The target was YciU, a putative double-stranded DNA mimic protein from Salmonella arizonae.

Target sequence: MEMDLNNRLTEDETLEQAYDIFLELAADNLDPADIILFNLQFEERGGAELFDPSEEWQEHVDFDLNPDFFAEVVIGLADTEDGEINNIFARVLLCREKNHKLCHILWRE

Starting minibinder: SSNFPPLTPELKAMWIELLMIGNDVLREHGRGNPAVRERVRQLLTEAVEAATKEAMERVRRELLEILNQ

Computed backbone of the complex, before any changes:
């Protein structure tokens, strides 16, 4: 990986770009009614959280997962007072470089 | 489940743009404003129910008007 660490997305930029990628792909993978509902509730219910990539991603990609270069974003809705996302729509693996590329996405089962 | 009609590739690209504009409207104007939120819901629903280029273009214009006000 030849990513310049000084050219990294912030956490907020990573979350926003993961959300944009999610919307772009959702038309093929989710019912439009669910997409509209999610879009309406995102700003109120905290619809995305950023994590270092879990080891499970290694089954889906052929490169080493280094959290300096990659992030996992969990996209969904929080239904409880804790604010933790408990209704997951997608998990997105991205490169943290500006002009980043989607590496992989896993839709909820 | 109540699926809407499948979109052609052109209409799908337009639909994705509408979702992104809708999100911008909600980010800029939707917090604490149920009328804006309901209008966005109505517009997005109308676009995907109609599934025509004309509906997508009308909804795009209306969403951009809200965004820019």
């Amino acid at each position: 990986m030849e990513m310049d660490l000084n050219n990294r997305l912030t956490e907020d930029e990573t979350l926003e770009q993961a959300y944009d990628i999610f919307l772009e792909l959702a038309a093929d993978n989710l019912d439009p009614a669910d997409i509209i509902l999610f879009n309406l509730q995102f700003e109120e219910r905290g619809g995305a959280e950023l994590f270092d990539p879990s080891e499970e991603w290694q089954e889906h990609v052929d490169f080493d997962l280094n959290p300096d270069f990659f992030a996992e974003v969990v996209i969904g809705l929080a239904d409880t007072e804790d604010g933790e996302i408990n209704n997951i729509f997608a998990r997105v693996l991205l490169c943290r470089e500006k002009n980043h590329k989607l590496c992989h996405i896993l839709w909820r089962e | 489940s109540s699926n809407f009609p499948p979109l052609t590739p052109e209409l799908k690209a337009m639909w994705i743009e509408l979702l992104m504009i809708g999100n911008d409207v909600l980010r800029e104007h939707g917090r604490g404003n149920p009328a804006v939120r309901e209008r966005v819901r109505q517009l997005l629903t109308e676009a995907v129910e109609a599934a025509t280029k004309e509906a997508m273009e009308r909804v795009r214009r209306e969403l951009l008007e809200i965004l820019n006000q």

All structures and binding changes described here were computed predictions, not experimental observations.

## Candidate 1: R41->I

Binder R41, on helix 2, rested against target L40. Replacing it with isoleucine was predicted to impair binding, so the starting design remained the current lead. The candidate could not be placed reliably on the target, leaving no contacts to explain the loss.

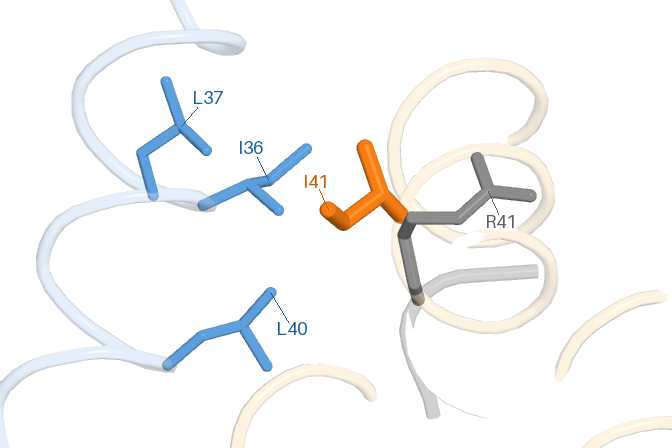
R41->I, with the old side chain gray, the new one orange, and target I36, L37 and L40 blue. Each close-up shows one of several predicted models, with close polar atoms joined by dashes; the text follows the consensus of the predictions, so the two can differ.

## Candidate 2: K12->Q + N23->R

On binder helix 1, K12 touched target A27 and formed a salt bridge with D28, while N23 lay against target Y19. Predicted binding was greatly improved, and this became the current lead.

Q12 kept the A27 contact and hydrogen-bonded to D28. R23 stayed against Y19 and added salt bridges to target E16 and D20, and binder R27 also reached E16. Positive charge meeting this acidic patch plausibly helped, but neither edit was tested alone.

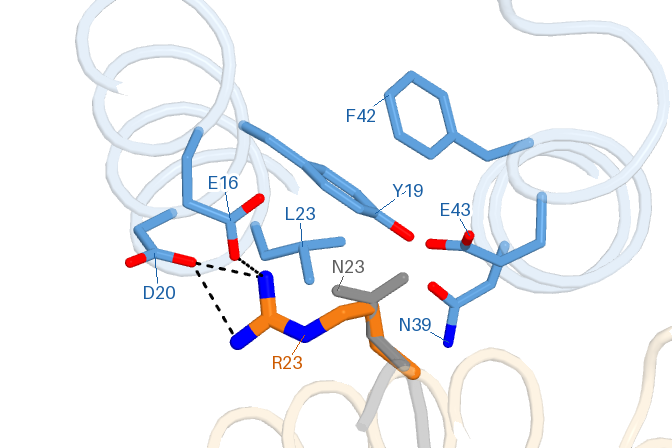
N23->R among target residues including E16, Y19 and D20.

## Candidate 3: I16->F

Binder I16, on helix 1, contacted target E24. Phenylalanine was predicted to be tolerated, but was not kept. The ring touched target L23 as well as E24, while binder M20 lost both, suggesting that neighbors had merely traded the same surface.

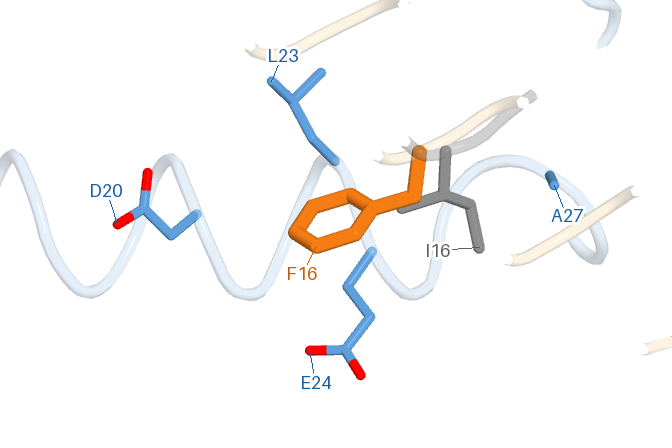
I16->F beside target D20, L23, E24 and A27.

## Candidate 4: L44->T

On helix 2, binder L44 leaned on target I36. With threonine, predicted binding was essentially unchanged, and leucine stayed. The shorter side chain only grazed I36, though new contacts elsewhere, such as binder W15 with target I35, may have compensated.

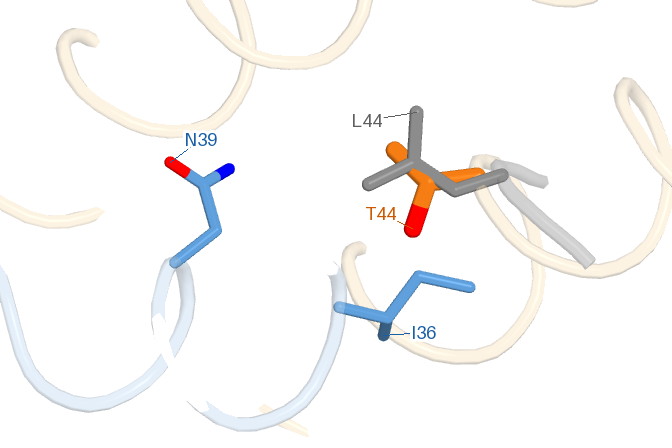
L44->T near target I36 and N39.

## Candidate 5: G22->Q + L26->H

On binder helix 1, G22 hardly reached target N39, and L26 sat against N39 and L40. The pair of edits was predicted to be damaging and was dropped.

Q22 hydrogen-bonded to target Y19 and N39, and H26 to target E16 and E43. However, the binder shifted, and its Q12 and I16 lost contacts further along the helix. The new hydrogen bonds apparently did not repay that disruption, and the blame could not be assigned to either edit.

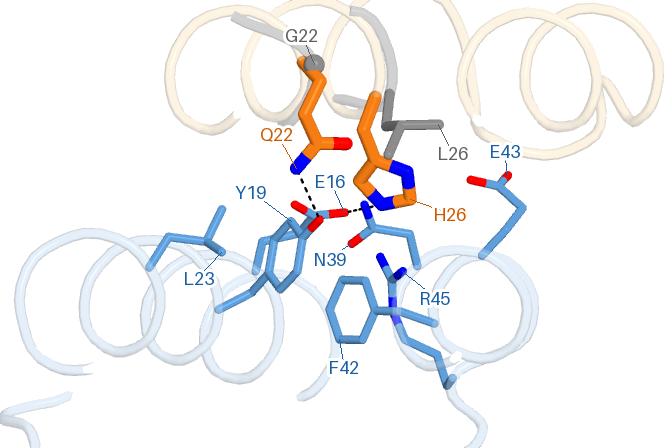
G22->Q + L26->H near target E16, Y19, N39 and E43, with the old binder overlaid on the new pose.

## Candidate 6: F4->H

F4, in the binder's N-terminal loop, touched target P32. Histidine left predicted binding about the same and was not adopted. It kept P32 and added target D31, so a smaller, more polar ring seemed able to do the same job.

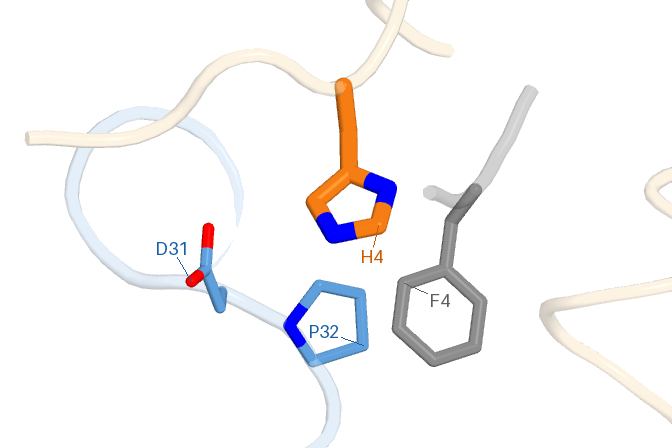
F4->H beside target D31 and P32, with the old binder superimposed on the new pose.

## Candidate 7: W15->F + M20->F

On binder helix 1, W15 met target I36, and M20 spanned target D20, L23 and E24. Predicted binding was reduced, so the current lead stood. Each phenylalanine kept its predecessor's partners, and although binder L26 lost target N39, the contacts gave no clear explanation.

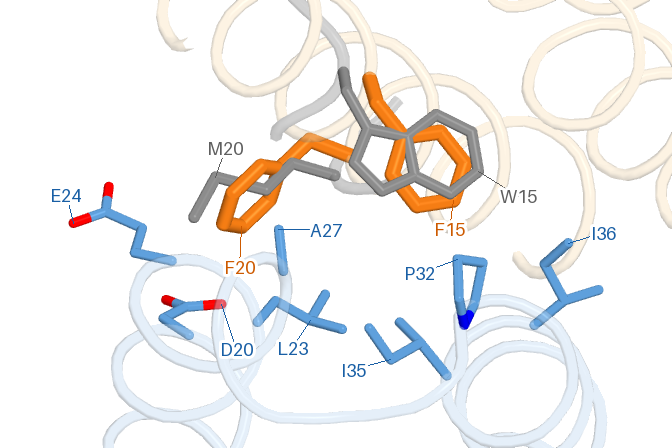
W15->F + M20->F with target residues including D20, L23, E24 and I36.

## Candidate 8: F4->Y

This edit added a hydroxyl to the binder loop ring lying on target P32. It was predicted to be tolerated and was not carried forward. Y4 still touched P32, and the hydroxyl appeared to contribute little.

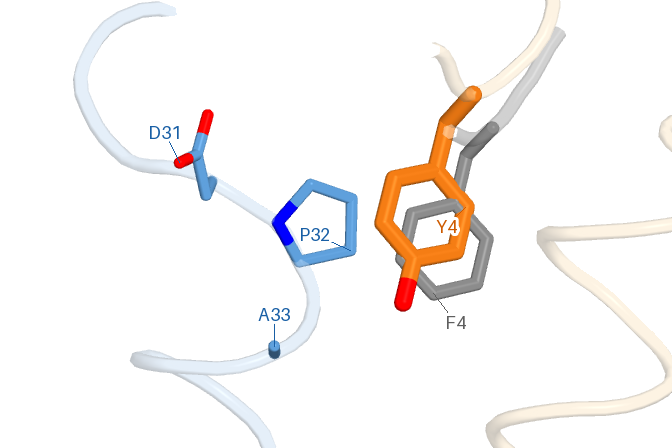
F4->Y next to target D31, P32 and A33.

## Candidate 9: E28->R

Binder E28, on helix 1, had no lasting contact with the target. Reversing its charge was predicted to impair binding, and glutamate stayed. R28 found no steady partner either, while binder M20 and L26 lost contacts. The cause was unclear, but extra positive charge was evidently not enough by itself against this acidic target.

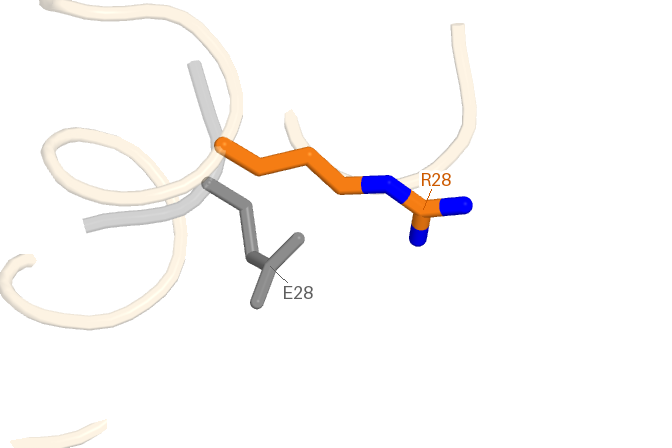
E28->R, with no target residue near enough to draw.

## Candidate 10: R37->P

Binder R37, on helix 2, formed a salt bridge with target E44. Proline was predicted to be damaging and was discarded. It only brushed target L40 and could not replace the bridge. Lacking a backbone NH, it may also have disturbed the helix.

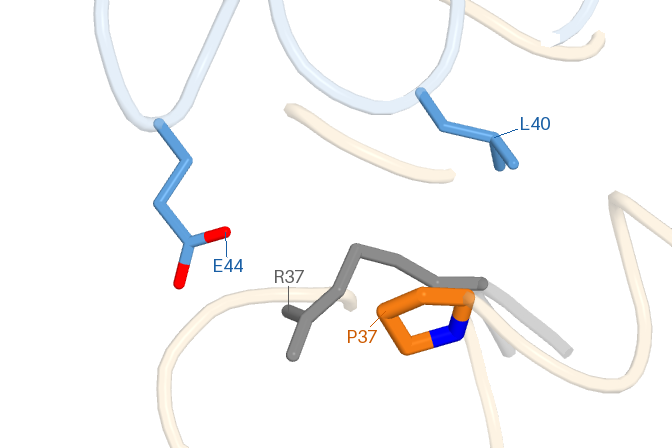
R37->P near target L40 and E44.

## Candidate 11: M20->F

Binder M20, lying across target D20, L23 and E24, was now edited alone. The change was predicted to be advantageous, and this candidate became the current lead.

F20 touched the same residues, so the gain perhaps came from a broad, rigid ring covering them better than flexible methionine. The comparison also pointed to W15->F as the liability in candidate 7, possibly because that site needed the larger indole.

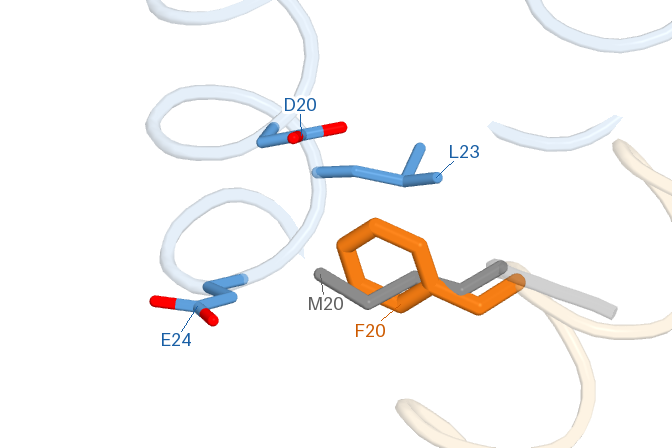
M20->F against target D20, L23 and E24.

## Candidate 12: F4->Y + L19->P

Binder F4 touched target P32. Binder L19, midway along helix 1, contacted target L23 and I35 and made a backbone hydrogen bond to N39. Predicted binding was sharply reduced, and neither edit was kept.

No dependable bound arrangement emerged. Because F4->Y alone had been tolerated in an earlier background, proline was the likely culprit, probably distorting the main binding helix while removing leucine's packing.

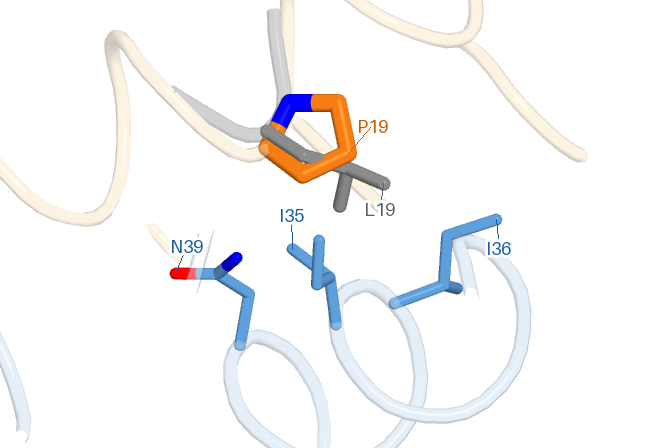
L19->P near target I35, I36 and N39, with the old binder overlaid on the new pose.

## Candidate 13: R41->V

Binder R41 still rested on target L40. Valine was predicted to impair binding severely, leaving the current lead in place. V41 touched target I36 instead, and binder R27 lost its salt bridge to target E43. Like isoleucine, valine is short, uncharged and beta-branched, so poor reach, lost charge or weaker helix formation could explain both results.

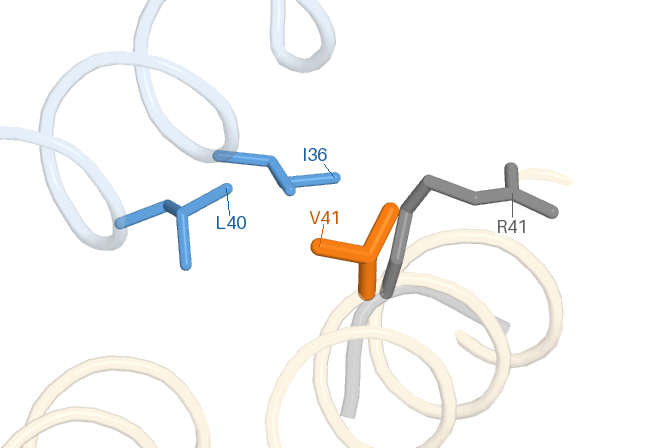
R41->V beside target I36 and L40.

## Candidate 14: R41->K

The same binder arginine, against target L40, was changed to lysine. Predicted binding was improved, making this the current lead. K41 kept the L40 contact, consistent with a preference for a long, positive, helix-friendly side chain. The contacts did not show why lysine outdid arginine.

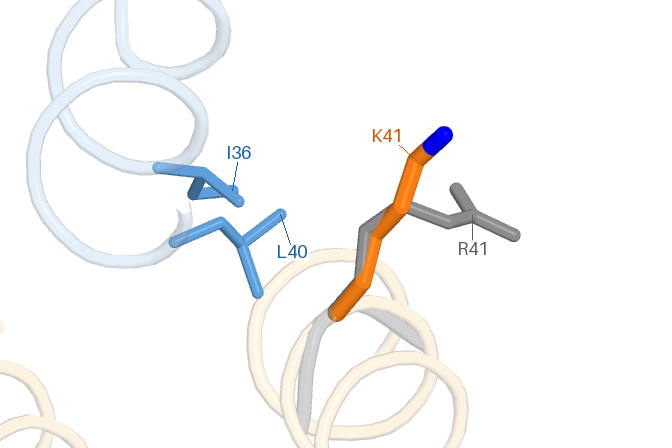
R41->K alongside target I36 and L40.

## The final design and what the predictions favor

Candidate 14 was the best overall, carrying K12->Q + M20->F + N23->R + R41->K, and its predicted binding was greatly improved over the start.

Final sequence: SSNFPPLTPELQAMWIELLFIGRDVLREHGRGNPAVRERVKQLLTEAVEAATKEAMERVRRELLEILNQ

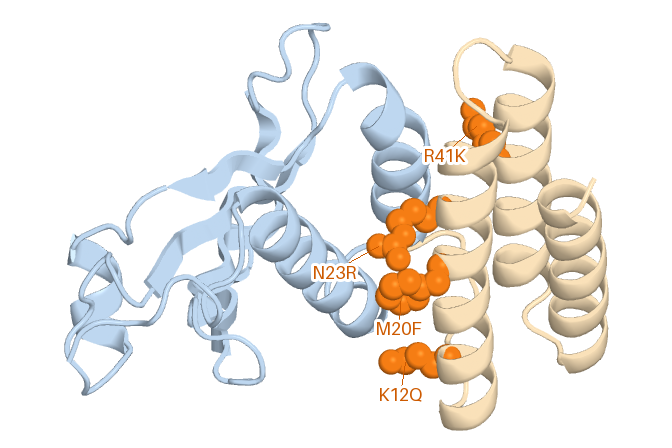
The final complex, with the target pale blue, the binder pale orange and the edited side chains as orange spheres.

The predictions favored a binder combining hydrophobic packing with well-placed positive charge. On helix 1, that meant tryptophan at 15 against target P32 and I36, leucine at 19 against I35, phenylalanine at 20 across D20, L23 and E24, and leucine at 26 against N39 and L40. Binder arginines at 23, 27 and 37 paired with the target's acidic E16, D20, E43 and E44. Binder Q12 hydrogen-bonded to target D28, and lysine was the preferred residue tried at 41.

Binder positions 4, 16 and 44 accepted the substitutions tried without clear benefit. The predictions disfavored prolines in the helices, beta-branched residues at 41, arginine at 28, the polar pair at 22 and 26, and probably a smaller ring at 15.